The target is the chloroplast ATP synthase epsilon chain from Bigelowiella natans: MKLKVKIAIPGKVVWENEVDEVNIQTTTGKIGILPNHAPIIATVETSVLRMKSDESQNPILMVISDGYLSLEKNSIFIATDRCILEDNINASKLEEDYKTALERYNNAEKPGKKYIANKALKRINACYEILSYRNND

The starting binder is an antibody Fv: VH: QVELVQSGAEVKKPGESLKISCKGSGYTFTNYFIGWVRQAPGKGLEWMGIIILIVSVTRYSPSFQGQVTISADKSISTAYLQWSSLKASDTAMYYCARIHLRNLNLKADYWGQGTLVTVSS VL: DIALTQPASVSGSPGQSITISCTGTSSDGLKGDSVSWYQQHPGKAPKLMIYEVSKRPSGVSNRFSGSKSGNTASLTISGLQAEDEADYYCSSADNVLIIIVFGGGTKLTVL

Computed backbone of the complex, before any changes:
């Protein structure tokens, strides 16, 4: 039995596949999901999403932003405002983007702009987490 | 296993420069960060800053921004902490620590033995 | 900005349990699961005892436990032993700036 995972941003599904395990950060803590898990509704935090397939020794890694997760009958739906697949991480540009987002965060006049900048900073730091995880075996 | 070995104690005068080192072994050096922590005599731990080794990027605590330079030589698995002009108030024990970033949390799981820096006229 | 407040000292007798508190100075100080605890014996480097609020690294005795309620984290040491006499620091991480903030430290005396 596998987990069917669908990840969507506003207006489209950006990733869909079957996996054997999902590990994700929620507002109440990190959760690990295996097939036949009880139903879940959770608020997810900007962080690294980790998934495993029995066909691969390497986990599937991506950055998700704030959103929610629902699980029912081995079907997982993740709705988030931003998803960055590992292959789309541009390591040479991350620090430039971080400095820009930090300026926006420090200069934000309204809570909404500060929240957006905070999420951007967390996404960039999650990208550094993925890059540091991926090493020579 | 995992080990962080720091350079030996230093006795300096105000105005002199100094570069101390921290060599990591027993793990893949660039998979982790190296952080630096100051402890003045009889005082608590103070975070100074970190280097993100995979891209050689530094982040400093606001109190230490512009006061020190953190760097690394990845080819020899060594991180550095450097002052261009020491002050007497820089007298302290300096620790390096291996920093693991996971789920946007930081933990300092292995520490060097410390380098005592004494700055006096 | 996160600032962490710890009592300056605590004491206990062998075999007792003691608790060391760590409180954030702002309502945002200890949100999430970023709390760690470090033990430091005189003249030695700190040692990680607890991370992510309540997790123990391999090799750390189960006499050490951590918890958090609201803006206050706690380190509990059960079955107190003479070797537990040390300074204890809590820490929290700022995941925006990628920095660690330490509490002021607590000296534990075993009577």
């Amino acid at each position: 039995m596998k987990l069917k995972v669908k990840i969507a941003i506003p207006g489209k599904v950006v990733w869909e596949n079957e996996v054997d395990e999902v590990n994700i950060q929620t507002t109440t803590g990190k959760i690990g999901i295996l097939p036949n898990h009880a139903p879940i509704i959770a608020t997810v935090e900007t962080s690294v999403l980790r998934m495993k397939s029995d066909e691969s020794q390497n986990p599937i890694l991506m950055v998700i932003s704030d959103g929610y997760l629902s699980l029912e009958k081995n079907s997982i739906f993740i709705a988030t405002d931003r998803c960055i697949l590992e292959d789309n991480i541009n390591a040479s540009k991350l620090e430039e983007d971080y400095k820009t987002a930090l300026e926006r965060y420090n200069n934000a006049e309204k809570p909404g702009k500060k929240y957006i900048a905070n999420k951007a900073l967390k996404r960039i730091n999650a990208c550094y987490e993925i890059l540091s995880y991926r090493n020579n075996d | 296993q995992v080990e962080l070995v720091q350079s030996g104690a230093e006795v300096k005068k105000p105005g002199e420069s100094l570069k101390i080192s921290c060599k990591g072994s027993g793990y893949t050096f660039t998979n982790y960060f190296i952080g630096w922590v100051r402890q003045a005599p009889g005082k608590g731990l103070e975070w100074m800053g970190i280097i993100i080794l995979i891209v050689s990027v530094t982040r400093y605590s606001p109190s230490f921004q512009g006061q020190v330079t953190i760097s690394a030589d990845k080819s020899i698995s060594t991180a550095y902490l450097q002052w261009s002009s020491l002050k007497a108030s820089d007298t302290a024990m300096y620790y390096c620590a291996r920093i693991h970033l996971r789920n946007l949390n930081l933990k300092a799981d292995y520490w060097g033995q410390g380098t005592l820096v004494t700055v006096s006229s | 900005d996160i600032a962490l407040t710890q009592p300056a000292s605590v004491s206990g007798s062998p075999g007792q349990s003691i608790t060391i508190s760590c409180t954030g100075t702002s309502s945002d100080g200890l949100k999430g699961d970023s709390v760690s605890w470090y033990q430091q014996h005189p003249g030695k480097a700190p040692k990680l005892m607890i991370y992510e609020v309540s997790k123990r690294p391999s090799g750390v005795s189960n006499r050490f436990s951590g918890s958090k309620s609201g803006n206050t984290a706690s380190l509990t040491i059960s079955g107190l032993q003479a070797e537990d006499e040390a300074d204890y620091y809590c820490s929290s991480a700022d995941n925006v700036l990628i920095i660690i903030v330490f509490g002021g430290g607590t000296k534990l005396t075993v009577l």

The site centres on a helical region running from about Glu95 to Ser132, plus Asn135 just beyond it and Lys30 and Arg50 on nearby strands. Binder residues carry H: or L: for the heavy or light chain, target residues have no prefix, and numbering is sequential along each chain. All structures and outcomes here are computed predictions, not laboratory measurements. Each candidate is compared with the baseline, the best design so far.

The first candidate is L:D33L/L:I98L. L:Asp33 has no stable target contact, while L:Ile98 in CDR-L3 rests against Asn125. As a result of the pair, predicted affinity is gained, and both edits stay. L:Leu98 still meets Asn125 and L:Leu33 finds no partner, so the contacts don't explain the gain.

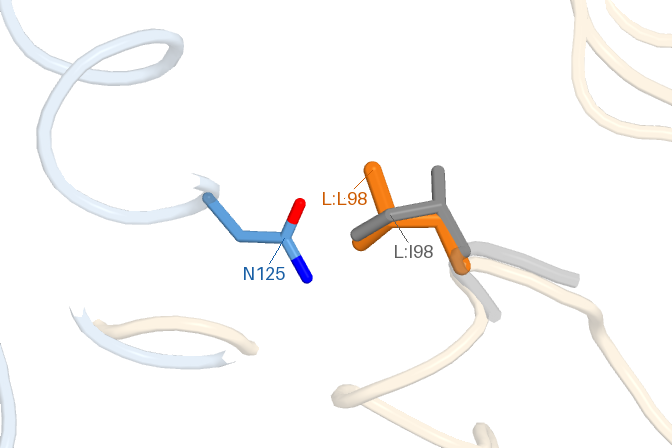
L:I98L beside Asn125, with the old side chain gray, the new one orange and the target blue. Here and below, any dashes link polar atoms that lie close in one sampled model; the text follows the consensus of the predictions, so the two can differ.

H:R59I replaces a CDR-H2 arginine that forms a salt bridge with Glu95 and leans on Tyr98. Think of it as a downgrade to predicted binding; the arginine stays. Isoleucine still reaches Tyr98 but can make no polar interaction, which is probably the cost.

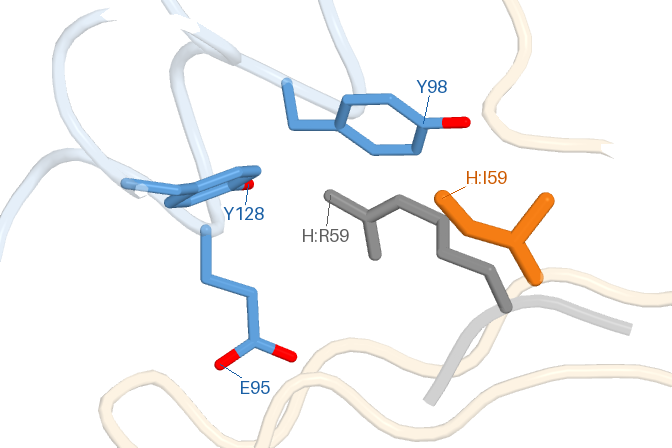
H:R59I with Glu95, Tyr98 and Tyr128.

H:N31S shortens a CDR-H1 residue that touches Asn135 and hydrogen-bonds to its backbone. With this edit, the complex is expected to form more readily, and serine joins the baseline. It bonds to the backbone of Ser132 and Asn136 and sits against the latter, suggesting that a small hydroxyl fits this helix end well.

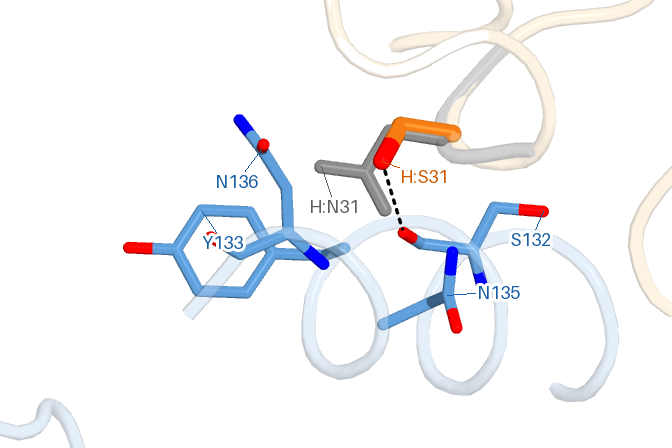
H:N31S with Ser132, Tyr133, Asn135 and Asn136.

H:N103D alters a CDR-H3 asparagine that hydrogen-bonds to Arg50 and, through its backbone, to Glu129. Against the baseline, this variant wins on predicted affinity and is carried forward. Aspartate keeps the backbone bond and forms a salt bridge with Lys30. That attraction apparently outweighs having the acidic Glu129 close by.

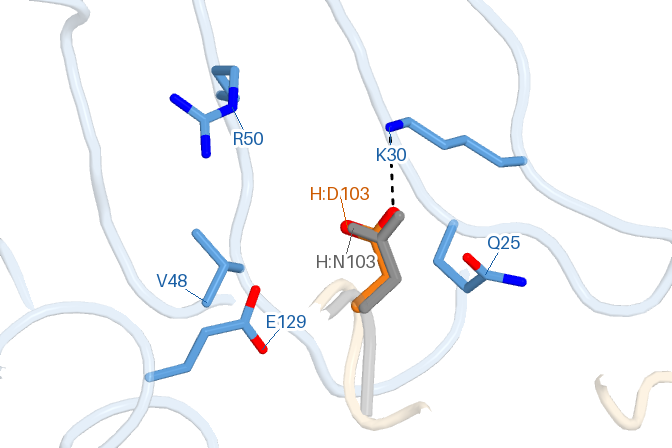
H:N103D with Lys30, Arg50 and Glu129.

H:L101F/H:D103N enlarges a CDR-H3 leucine lying against Glu129 and removes the aspartate paired with Lys30. Modelled affinity is lost as a result, and neither edit is kept. Phenylalanine adds contact with Asn125, while asparagine returns to Arg50. The missing salt bridge is the likelier cause, since that edit undoes the previous gain.

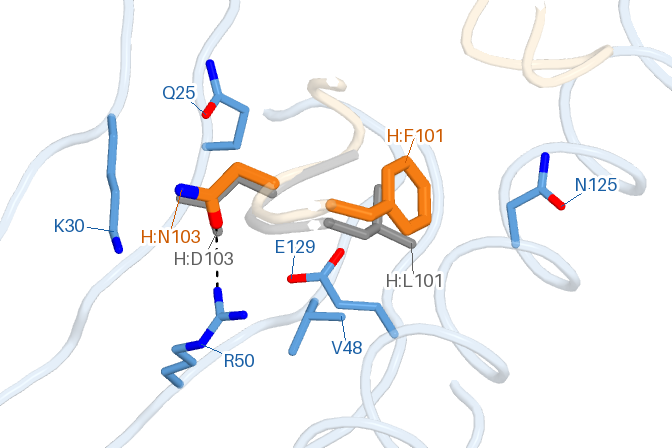
H:L101F/H:D103N with Lys30, Arg50, Asn125 and Glu129.

L:K31D reverses the charge of a CDR-L1 residue with no lasting target contact. Consider it neutral for predicted binding, so the baseline stands. Aspartate doesn't engage the target either, which is presumably why the charge matters little.

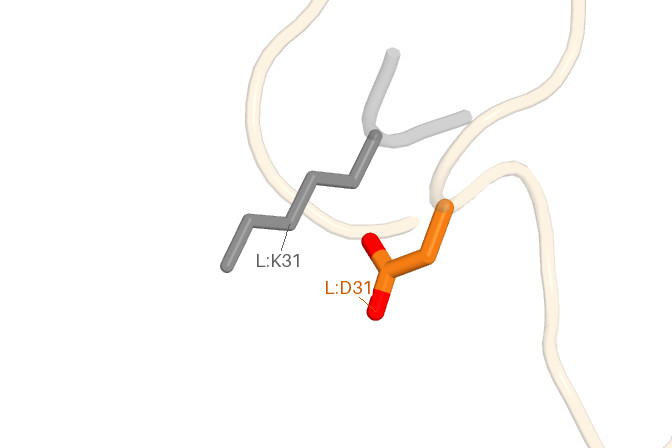
L:K31D, with no target residue near enough to draw.

H:L101M puts a more flexible side chain in place of the leucine on Glu129. The complex is predicted to form about as readily, and leucine is retained. Methionine reaches both Asn125 and Glu129, but extra contact with these polar residues seems to add little.

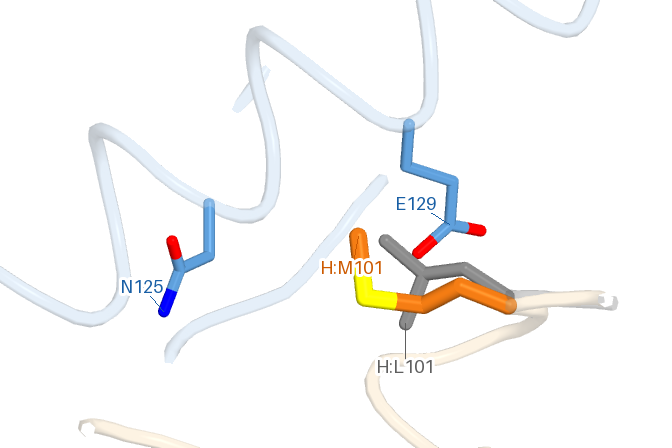
H:L101M with Asn125 and Glu129.

H:S31Q/H:R59N changes the serine bonded to the Asn136 backbone and the arginine that meets Glu95 and Tyr98. This candidate ties with the baseline on computed affinity and is not adopted. H:Gln31 hydrogen-bonds to Asn136, and H:Asn59 to Tyr98. That Tyr98 bond may replace the salt bridge in a way isoleucine cannot, though the two edits could also be offsetting each other.

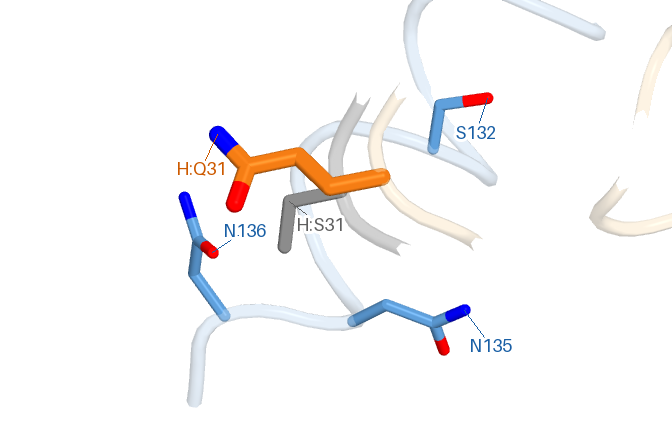
H:S31Q with Ser132, Asn135 and Asn136.

H:L104Y swaps a CDR-H3 leucine that nestles among Lys122, Asn125 and Ala126, its backbone bonded to Glu129. As a result, a great deal of predicted affinity is lost, and leucine stays. Tyrosine gives up those contacts, lying instead against Gln25 and Ser47 and bonding to the Thr46 backbone. The ring is probably too large for leucine's place on the helix.

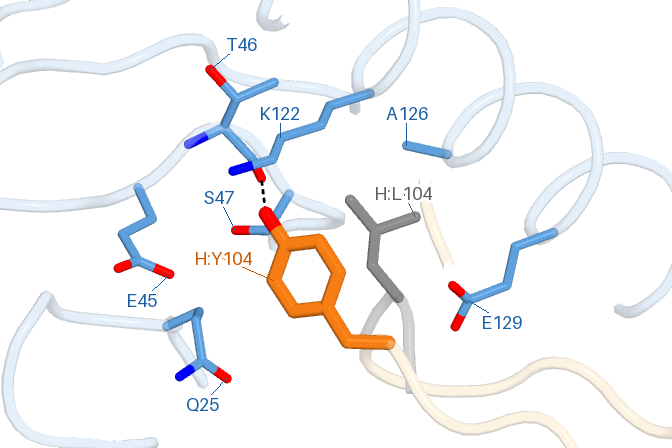
H:L104Y with Gln25, Thr46, Ser47, Lys122, Ala126 and Glu129.

H:R102T/L:N95D replaces an arginine that touches Arg50 and lies near the equally positive Lys30, along with a CDR-L3 asparagine whose backbone bonds to Asn125. Count the pair as a downgrade to modelled binding; it is dropped. H:Thr102 only grazes Glu129, and L:Asp95 keeps the backbone bond. However, L:Val96 loses its bond to Tyr98 and H:Ser31 lets go of Asn136. These losses may outweigh any relief of repulsion, but neither edit can be singled out.

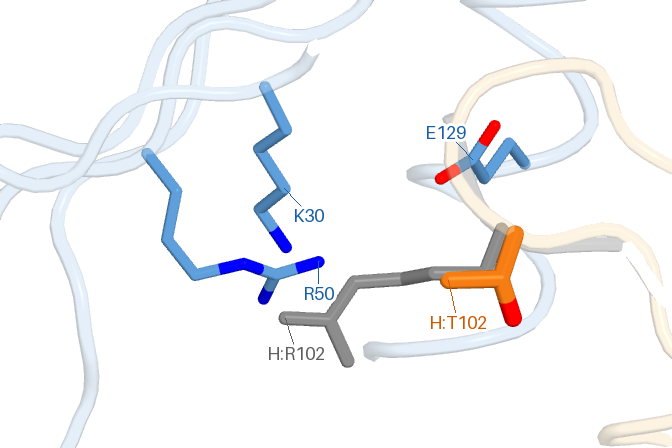
H:R102T with Lys30, Arg50 and Glu129.

H:F33Y adds a hydroxyl to a CDR-H1 ring that just brushes Ser132. After this edit, the complex is expected to form about as readily, leaving the baseline unchanged. Tyrosine skims Asn125, Tyr128, Glu129 and Ser132, perhaps too lightly to matter.

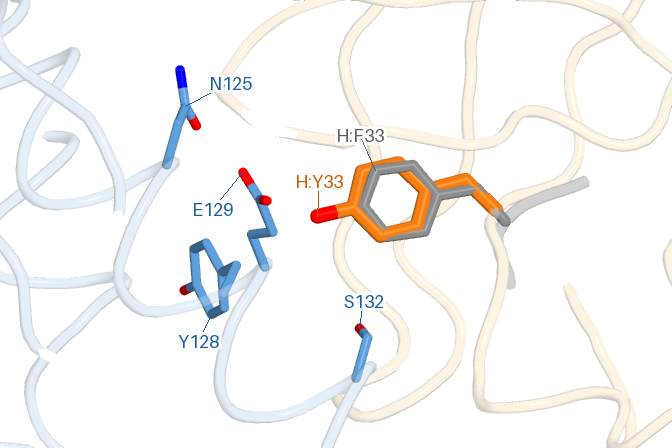
H:F33Y with Asn125, Tyr128, Glu129 and Ser132.

L:L98N exchanges the leucine against Asn125 for a polar residue of similar size. Against the baseline, it loses on predicted affinity and is set aside. Asparagine still touches Asn125, but nearby L:Val96 loses its backbone bond to that residue and its contact with Lys122. A hydrophobic side chain here may help keep CDR-L3 seated.

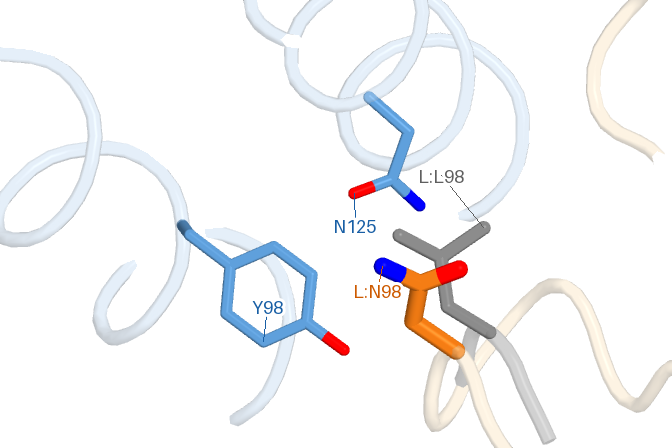
L:L98N with Tyr98 and Asn125.

H:L101F/L:N95S revisits the leucine on Glu129 and the asparagine whose backbone bonds to Asn125. Predicted affinity is neither gained nor lost, so the baseline holds. H:Phe101 again adds Asn125, and L:Ser95 preserves the backbone bond, while H:Arg59 trades its salt bridge for a hydrogen bond to Tyr98. The tie supports the idea that phenylalanine was not the main problem when paired with H:D103N.

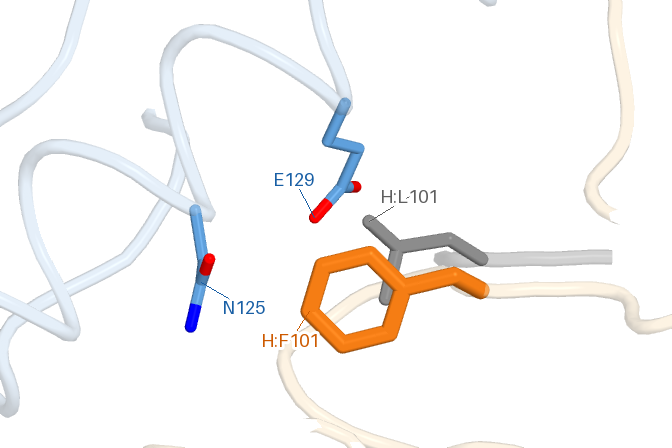
H:L101F with Asn125 and Glu129.

H:T28S/H:L104Q changes a CDR-H1 threonine at the fringe of Asn135 and Asn136, plus the leucine seated on Lys122, Asn125 and Ala126. Think of this as a downgrade to expected binding, with neither edit retained. H:Ser28 bonds to the Asn135 backbone, while H:Gln104 leaves the helix for Glu45 and Ser47. Tyrosine made a similar move, so losing the leucine is the probable cause, although this pair doesn't isolate it.

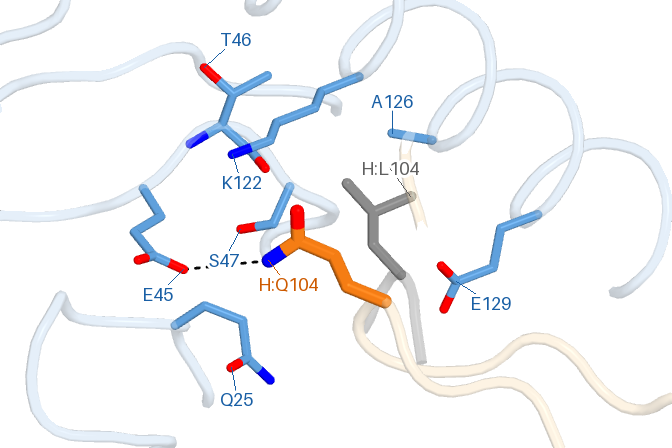
H:L104Q with Glu45, Ser47, Lys122, Ala126 and Glu129.

L:L98F puts an aromatic ring where leucine meets Asn125. The modelled complex forms about as readily, and leucine remains. Phenylalanine makes the same contact, consistent with a position that cares more about hydrophobicity than exact shape.

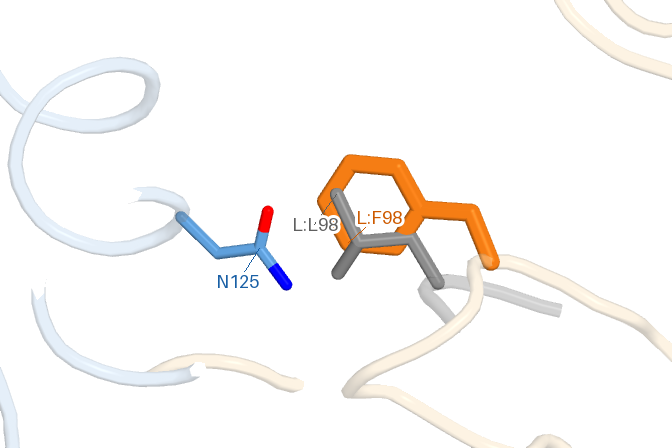
L:L98F beside Asn125.

H:R102E/L:G29S reverses the charge of the arginine near Lys30 and Arg50 and replaces a CDR-L1 glycine with no regular target contact. Against the baseline, this variant wins slightly on predicted affinity, and both edits are kept. H:Glu102 makes only glancing contact with Arg50 and Glu129, and L:Ser29 gains no partner. Relief of repulsion is a plausible reason, but the serine may contribute, and removing this arginine was not enough in H:R102T/L:N95D.

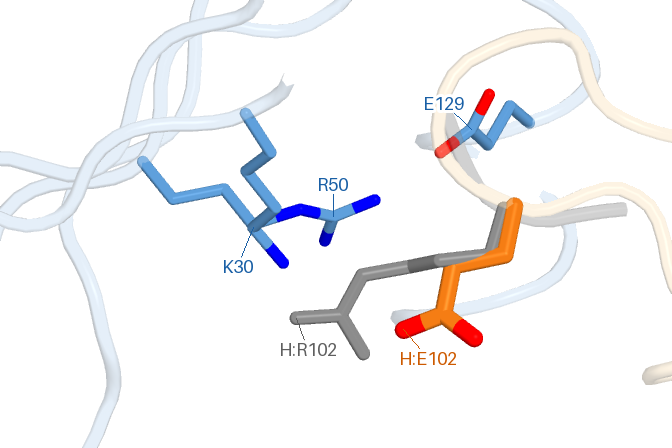
H:R102E with Lys30, Arg50 and Glu129.

That makes H:N31S/H:R102E/H:N103D/L:G29S/L:D33L/L:I98L the best design overall. It is predicted to bind far better than the start, and its interface is modelled with confidence.

Its sequence is: VH: QVELVQSGAEVKKPGESLKISCKGSGYTFTSYFIGWVRQAPGKGLEWMGIIILIVSVTRYSPSFQGQVTISADKSISTAYLQWSSLKASDTAMYYCARIHLEDLNLKADYWGQGTLVTVSS VL: DIALTQPASVSGSPGQSITISCTGTSSDSLKGLSVSWYQQHPGKAPKLMIYEVSKRPSGVSNRFSGSKSGNTASLTISGLQAEDEADYYCSSADNVLLIIVFGGGTKLTVL

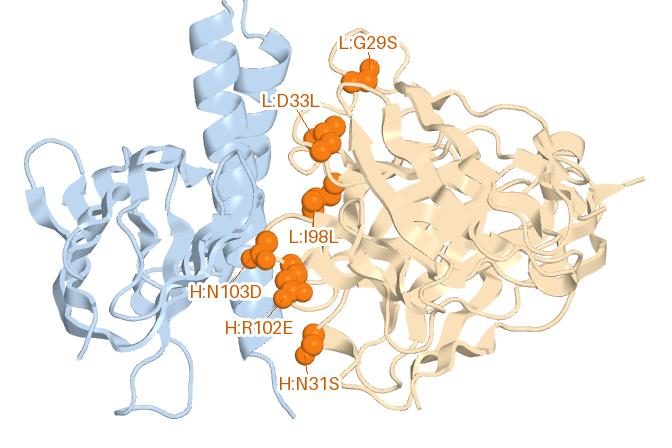
The whole final complex, with the target pale blue, the binder pale orange and the side chains that differ from the start as orange spheres.

For this target, the predictions favor hydrophobic contact along the helices, with polar partners around it. In CDR-H3, they prefer leucine at H:104, against Lys122, Asn125 and Ala126, and aspartate at H:103, which ends up bridging both Lys30 and Arg50. Both residues also hold Glu129 through their backbones. H:Ile52 and H:Val55 cover Tyr128, and L:Val96 bonds through its backbone to Tyr98 and Asn125, although these positions were never varied.

Around that core, the predictions favor serine at H:31, a residue at H:59 that can bond to Glu95 or Tyr98, and a hydrophobic one such as leucine or phenylalanine at L:98. H:101 tolerates several hydrophobic side chains, and the case for glutamate at H:102 is tentative. The things to avoid are a bulky or polar residue at H:104, loss of the negative charge at H:103, a purely aliphatic residue at H:59 and a small polar one at L:98.